A binder for this site on YybR, a putative helix-turn-helix transcriptional regulator from Corynebacterium, faces a surface of mixed chemistry. Helices, strands and loops bring nonpolar side chains close to charged groups and exposed backbone, and any polar group that is covered gives up water and needs another partner. The binder considered here is a 117-residue nanobody, followed through a ranked series of variants in which each step alters the running best and is compared with it. All structures are predicted, and every effect on binding is judged from computed assessments of those interfaces rather than from measurement.

The target sequence is: MASAENHTNGTCPIAASLELLGEKWTLLILRDLYLGHTKFNEIEHSLGCPRNLLSTRLRKLTEAGILTKEEYKEQGSRTRAAYALTPKGHDLAPILEALQNWGIKHVPGTQQNPPVPHPPAKG

The starting nanobody is: EVQLVESGGGLVQPGRSLTLSCAASGFDFSTSTMGWYRQAPGKQRELVAAILRSLTHDADSVKGRFTISRDNAKNSIYLQMNSLRPEDTALYYCAALEGVYSVSVYWGQGTQVTVSS

In silico complex, binder last:
């Protein structure tokens, strides 16, 4: 029942966080933003996310104060959007790191990239 | 203020390997997103790989062949490029993403990688 939440002892912080983060694509979109894909077409190309879903997820993250949106014109006449992380948005990076580490340890077929050969620090 | 200096580019045969390096200064390296981008003649610059803390991303075209890494003690990132193909020929740029509230990227001057028989 929609009114049942009025009788709880408070909102579970994990459950509340999942209202923002728990949909497919959302954490992958954030990962792309952290890693340099700040424009709609860059994120779409990187993830293969359906355009309508990407638009919906980015709007929701913006409305939640995780992102800010900036509009710009690129070559040609089409107006494009770019997104920047707020401090609230930046605070999610440790969550993505924990998820990555769990996946490397427990999900077959994932791996951490091997160390790049280079001279050790001489000190 | 911000400096990004790439090195390690060159001419290599297909199937060989190359390691690019980028030394960074003028900003808080350990908490910044760093990346490698490339631009082939007549094409737009594209992200190749990026790293924030231990999170990494590789473009599909290089997945399994290229590896980004960072060394916070040396304020450096690296790109290990294995199984090079002629289509990897490009000018490779080190990049730093400016912090929160910004979509700006700082760029190095680039290092040329040419893969040719």
């Amino acid at each position: 029942m929609a009114s049942a939440e009025n009788h709880t002892n408070g909102t579970c912080p994990i459950a509340a966080s999942l209202e923002l983060l728990g949909e497919k694509w959302t954490l992958l979109i954030l990962r792309d933003l952290y890693l340099g894909h700040t424009k709609f077409n860059e994120i779409e190309h990187s993830l293969g996310c359906p355009r309508n879903l990407l638009s919906t997820r980015l709007r929701k993250l913006t409305e939640a104060g995780i992102l800010t949106k900036e509009e710009y014109k690129e070559q040609g006449s089409r107006t494009r959007a770019a997104y920047a992380l707020t401090p609230k948005g930046h605070d999610l990076a440790p969550i993505l790191e924990a998820l990555q580490n769990w996946g490397i340890k427990h999900v077959p077929g994932t791996q951490q990239n091997p160390p790049v050969p280079h001279p050790p620090a001489k000190g | 203020e911000v400096q990004l200096v790439e090195s390690g580019g060159g001419l290599v045969q297909p199937g060989r390997s190359l390691t690019l390096s980028c030394a960074a200064s003028g900003f808080d390296f350990s908490t910044s997103t760093m990346g490698w981008y490339r631009q082939a003649p007549g094409k737009q610059r594209e992200l190749v790989a990026a790293i924030l803390r231990s999170l990494t991303h590789d473009a599909d075209s290089v997945k399994g062949r290229f590896t980004i890494s960072r060394d916070n003690a040396k304020n450096s990132i690296y790109l290990q490029m294995n199984s090079l193909r002629p289509e990897d020929t490009a000018l490779y740029y080190c990049a730093a993403l400016e912090g929160v509230y910004s979509v700006s990227v700082y760029w190095g001057q680039g290092t040329q990688v040419t893969v040719s028989s």

Residues are numbered sequentially along each chain, without an antibody numbering scheme.

With the first change, leucine 55 to asparagine in CDR2, the binder is predicted to grip the target worse. Leu55 lies against the target's Leu35, Leu96, Glu97 and Gln100, whereas the variant cannot be placed reliably. Asparagine is similar in size but polar, so it probably suits the neighbouring leucines poorly. The starting design remains the running best.

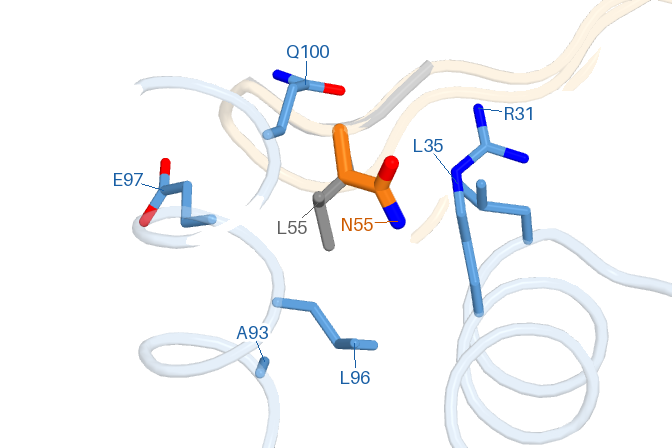
Leucine 55 to asparagine, laid onto the earlier pose, with the old side chain in gray, the new one in orange, and target residues including Leu35, Leu96, Glu97 and Gln100 in blue. Only one of the repeated predictions is pictured each time, with dashes for its possible hydrogen bonds; the discussion ignores those that don't recur across predictions.

Changing threonine 33 to isoleucine in CDR1 gives a variant that underperforms the running best in prediction. Thr33 hydrogen-bonds to the backbone of the target's Tyr34 and rests against Tyr34 and Leu35. No dependable pose emerges for isoleucine, which adds bulk and lacks the hydroxyl for that bond, and threonine stays.

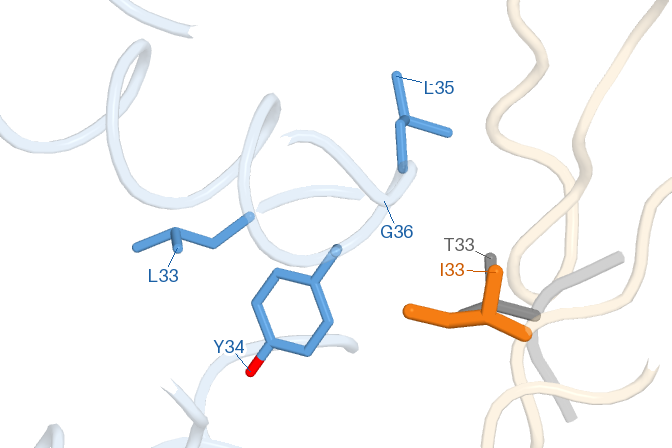
Threonine 33 to isoleucine, beside the target's Leu33, Tyr34, Leu35 and Gly36.

With threonine 33 to valine, the modelled complex seems more loosely bound. Its geometry is again uncertain, but the comparison is informative, since valine has nearly the shape of threonine with a methyl in place of the hydroxyl. The bond to the target's Tyr34 backbone is therefore the likeliest loss common to both replacements, and Thr33 is kept.

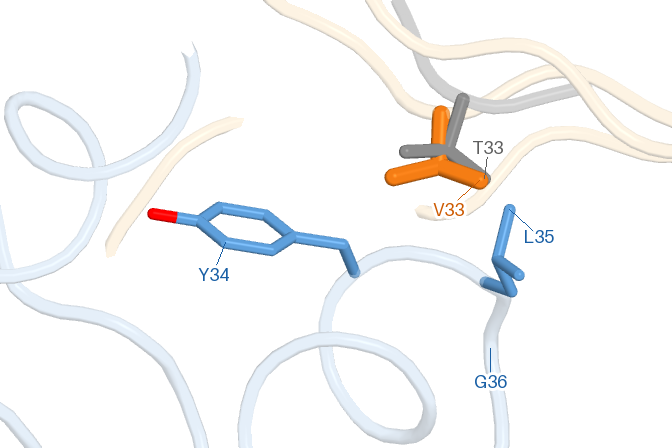
Threonine 33 to valine, beside the target's Tyr34, Leu35 and Gly36.

After serine 102 to valine in CDR3, predicted binding deteriorates. Ser102 only grazes the target's Ala84, and the variant has no trustworthy placement, so the contacts do not explain the result. The change is set aside.

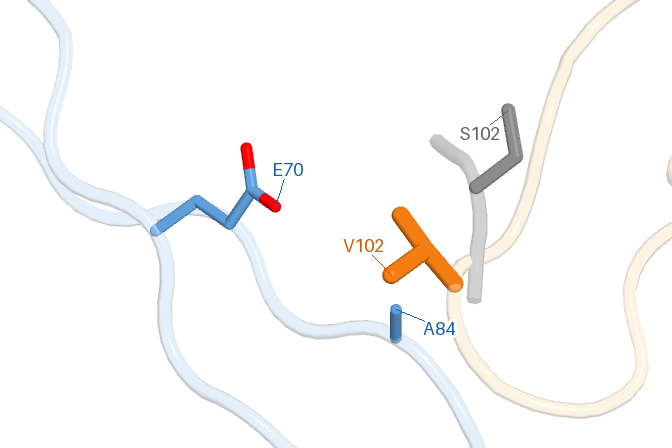
Serine 102 to valine, with the target's Glu70 and Ala84.

Leucine 97 to valine, also in CDR3, is computed to be a probable impairment. The binder's Leu97 makes only marginal contact with the target's Leu33, Tyr34, Gly36 and Thr38, and the valine variant settles into no clear pose. Leucine, which is retained, may support the loop in a way that a shorter, beta-branched residue cannot.

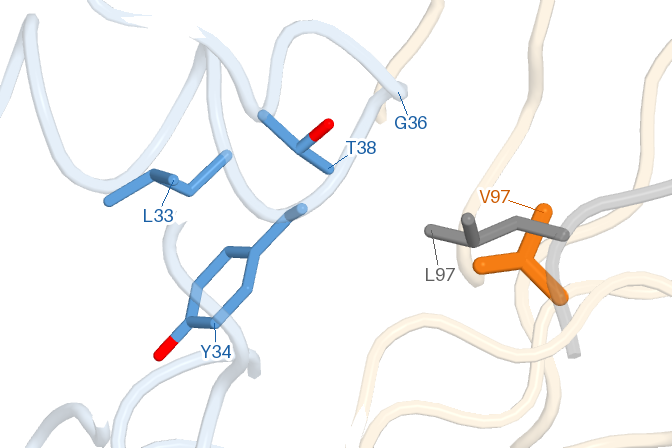
Leucine 97 to valine, with the target's Leu33, Tyr34, Gly36 and Thr38.

With leucine 55 to glutamine, predicted binding weakens. The packing against the target's Leu35 and Leu96 gives way to an uncertain complex, so Leu55 stays. Amides of two different lengths both fare worse, which suggests that polarity matters more here than reach.

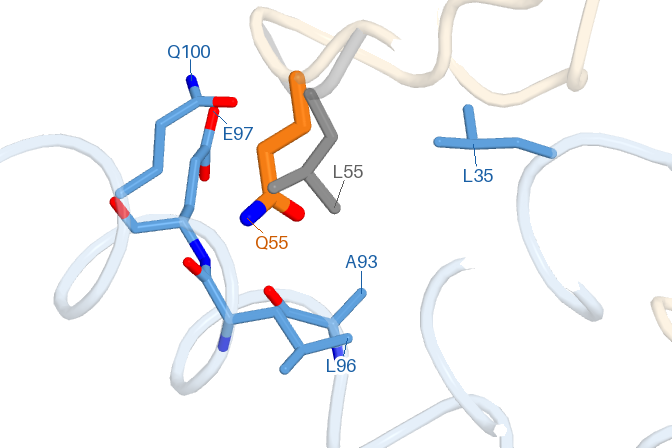
Leucine 55 to glutamine, laid onto the earlier pose among the target's Leu35, Ala93, Leu96, Glu97 and Gln100.

With serine 102 to tyrosine, the binder is expected to hold the target less well. Serine's faint contact with the target's Ala84 again offers little explanation, and the variant cannot be positioned with confidence. An aromatic ring may be hard to accommodate at this point in the loop. The starting design is still the running best.

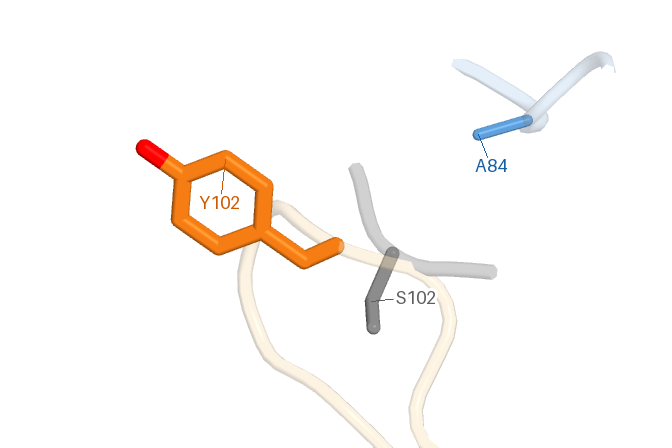
Serine 102 to tyrosine, laid onto the earlier pose near the target's Ala84.

Histidine 57 to arginine in CDR2 outperforms the running best by a wide predicted margin. Arginine keeps the histidine's packing against the target's Leu35 and His37, and adds a salt bridge to Asp32 and a hydrogen bond to Ser46. Its long, positively charged side chain appears to reach partners that histidine cannot, a gain that seems to outweigh the like charge of the target's nearby Arg31. Arg57 is carried forward.

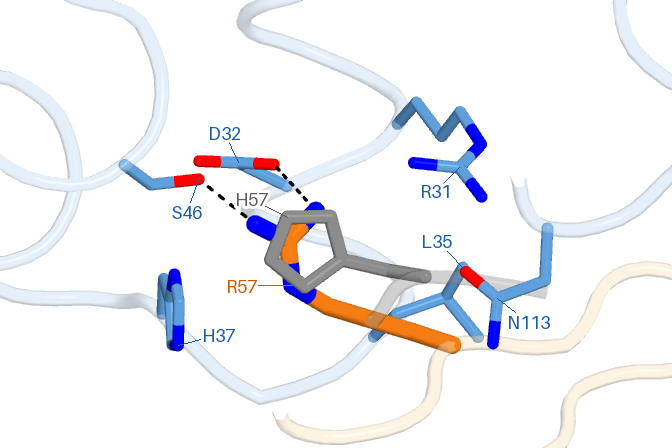
Histidine 57 to arginine, with the target's Arg31, Asp32, Leu35, His37 and Ser46.

Tyrosine 101 to glutamate in CDR3 probably makes little difference to computed binding. Glutamate preserves the main-chain hydrogen bond with the target's Leu85 and the contacts with Thr86 and Pro87. Contact with the target's Thr68 disappears, while the binder's Thr56 gains a hydrogen bond to the target's Asn113. The tolerance may reflect a position that works largely through its backbone. Tyr101 remains.

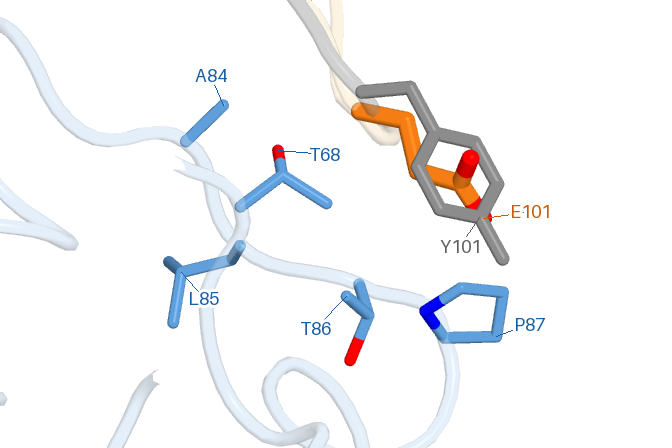
Tyrosine 101 to glutamate, with the target's Thr68, Leu85, Thr86 and Pro87.

With leucine 52 to valine in CDR2, predicted binding weakens sharply. Leu52 sits against the target's Tyr34, and the variant yields no reliable arrangement. Valine is also nonpolar, so its shorter, differently branched shape is the more plausible cause. The change is not kept.

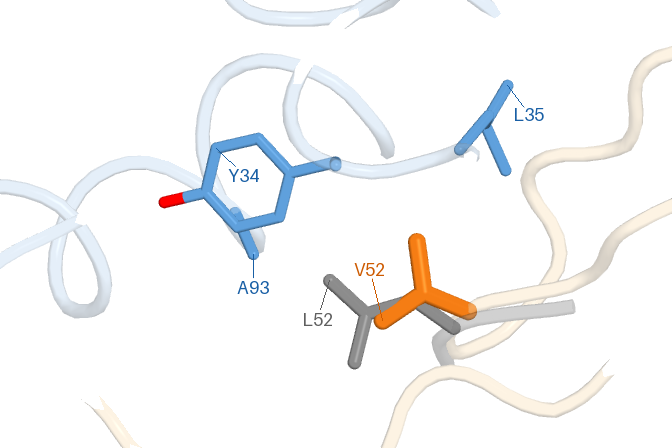
Leucine 52 to valine, with the target's Tyr34, Leu35 and Ala93.

With leucine 52 to isoleucine, the modelled binder grips the target far worse. Isoleucine still meets the target's Tyr34, and the binder's Arg53 gains contact with Ala93, but the main-chain bond between the binder's Tyr101 and the target's Leu85 is lost. Since the two residues are isomers, moving the branch may shift how the whole nanobody sits. Leu52 is retained.

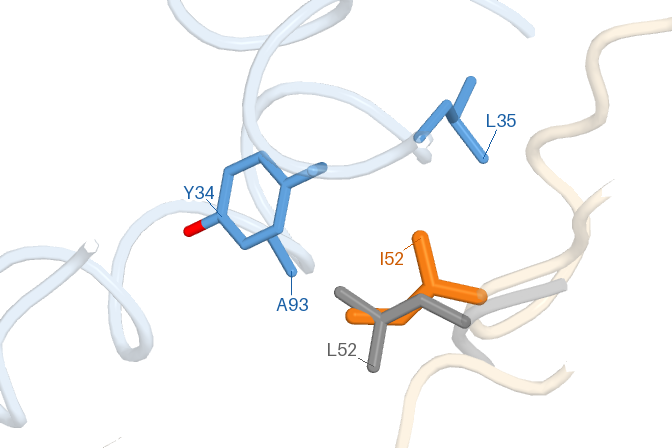
Leucine 52 to isoleucine, with the target's Tyr34, Leu35 and Ala93.

Arginine 53 to tyrosine in CDR2 is predicted to outperform the running best. Arg53 touches the target's Glu97 and forms a salt bridge with it. Tyrosine gives up the charge pairing but lies across Ala93, Pro94 and Glu97. A ring covering this largely nonpolar stretch of helix is plausibly worth more than a salt bridge that competes with water. Tyr53 joins Arg57 in the running best.

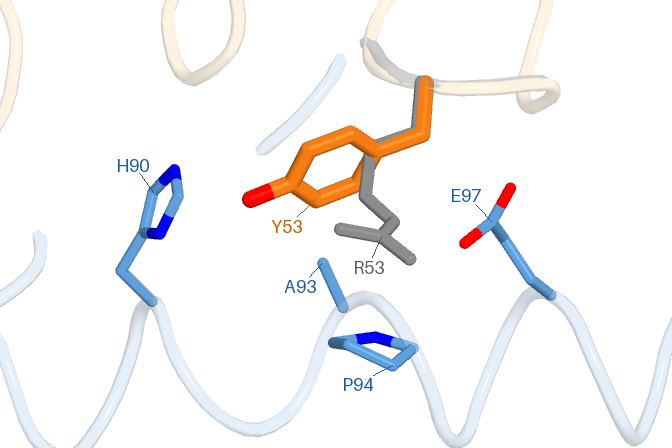
Arginine 53 to tyrosine, with the target's His90, Ala93, Pro94 and Glu97.

With threonine 56 to alanine in CDR2, the predicted complex seems about as tightly bound. The backbone hydrogen bond to the target's Arg31 survives, the bonds to Gln112 and Asn113 vanish, and the binder's Val103 picks up contact with the target's Glu70. The hydroxyl's bonds thus appear to be either minor or compensated. Thr56 stays.

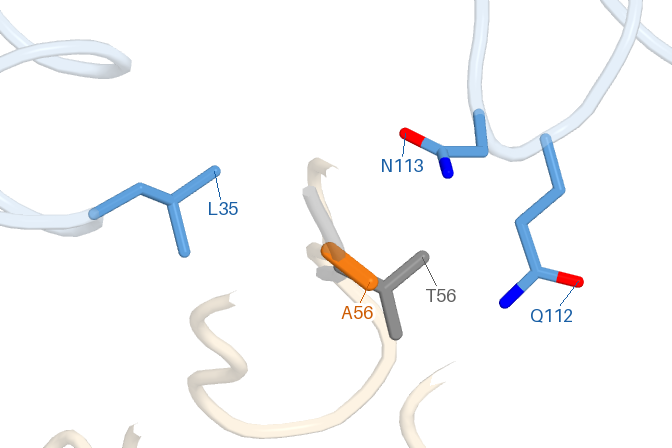
Threonine 56 to alanine, with the target's Leu35, Gln112 and Asn113.

After serine 102 to alanine, computed binding deteriorates greatly. Alanine brushes the target's Ala84 just as serine does, yet the binder's Val100 loses contact with the target's His90, and its Val103 with Thr38. Smaller and larger replacements both fare worse, so bulk alone is an unlikely explanation. Serine is kept, and its hydroxyl, close to the backbone, may help shape CDR3.

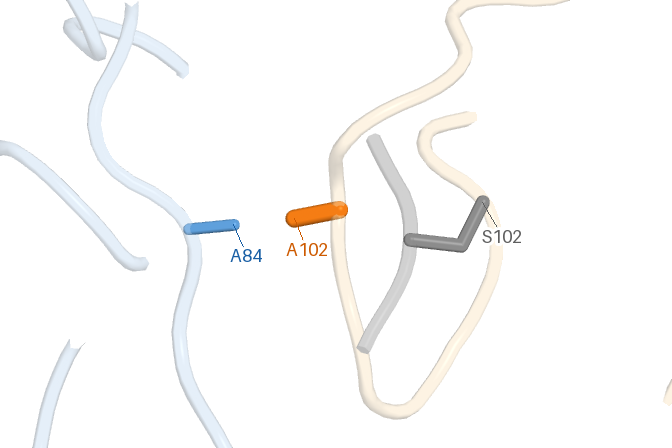
Serine 102 to alanine, near the target's Ala84.

Leucine 52 to aspartate is, by prediction, a probable impairment, and a large one. No credible pose is found once a carboxylate replaces the hydrocarbon beside the target's Tyr34. Burying a charge would be costly, but the nonpolar replacements suggest that leucine's particular shape matters as well. The running best is unchanged.

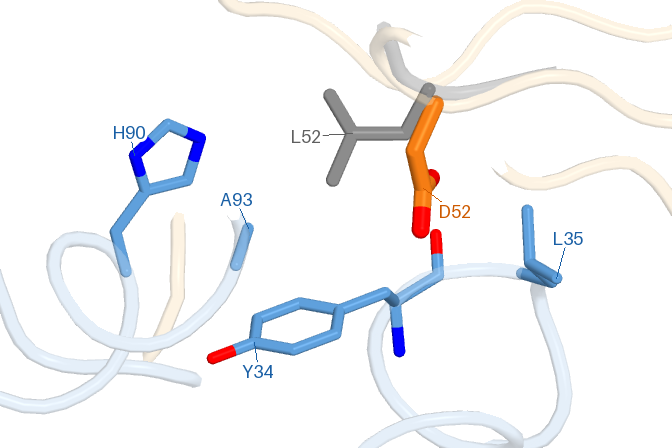
Leucine 52 to aspartate, laid onto the earlier pose with the target's Tyr34, Leu35, His90 and Ala93.

With glycine 99 to leucine in CDR3, predicted binding improves. Glycine has no consistent contact, whereas leucine leans on the target's Tyr34 and forms a main-chain hydrogen bond with Leu85. The side chain probably buries more of the aromatic ring, and replacing a flexible glycine may also steady the loop. Leu99 is carried forward.

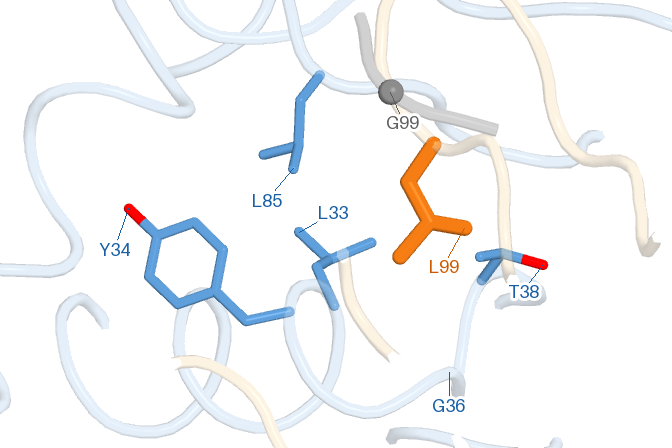
Glycine 99 to leucine, with the old binder laid onto the new pose beside the target's Leu33, Tyr34, Gly36, Thr38 and Leu85.

The best design overall combines histidine 57 to arginine, arginine 53 to tyrosine and glycine 99 to leucine. It ranks far above the start in predicted binding, and its interface is modelled with confidence.

Its sequence is: EVQLVESGGGLVQPGRSLTLSCAASGFDFSTSTMGWYRQAPGKQRELVAAILYSLTRDADSVKGRFTISRDNAKNSIYLQMNSLRPEDTALYYCAALELVYSVSVYWGQGTQVTVSS

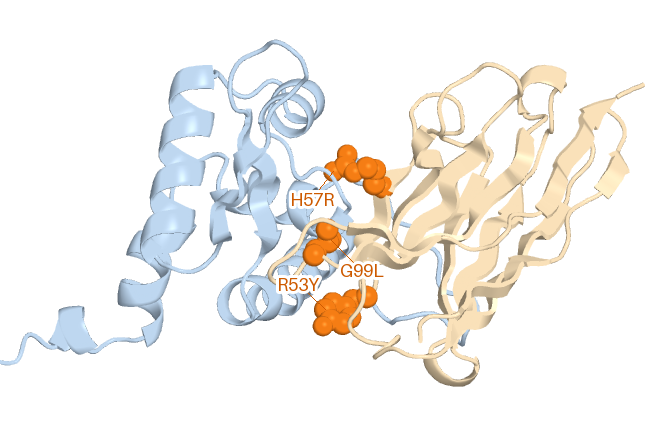
The whole final complex, with the target in pale blue, the binder in pale orange, and the side chains that differ from the start as orange spheres.

The predictions favor a binder that surrounds the target's Tyr34 and Leu35 with well-fitted nonpolar side chains, namely leucines at binder positions 52 and 99 against Tyr34 and at 55 against Leu35 and Leu96. Around this core they favor arginine at 57 to reach the target's Asp32 and Ser46, tyrosine at 53 to cover Ala93 and Pro94, and threonine at 33 to bond with the Tyr34 backbone. The binder's main chain also carries the interface, with positions 99 and 101 bonding to the target's Leu85, position 56 to Arg31, and the untested Ser54 to Glu97 and Gln100. Positions 56 and 101 each tolerate the one replacement examined.

The changes to avoid, on the same computed evidence, are polar amides at binder position 55, loss of the hydroxyl at 33, and beta-branched or acidic residues at 52. The predictions also favor leaving the binder's Leu97 and Ser102 in place, even though they make little direct contact with the target.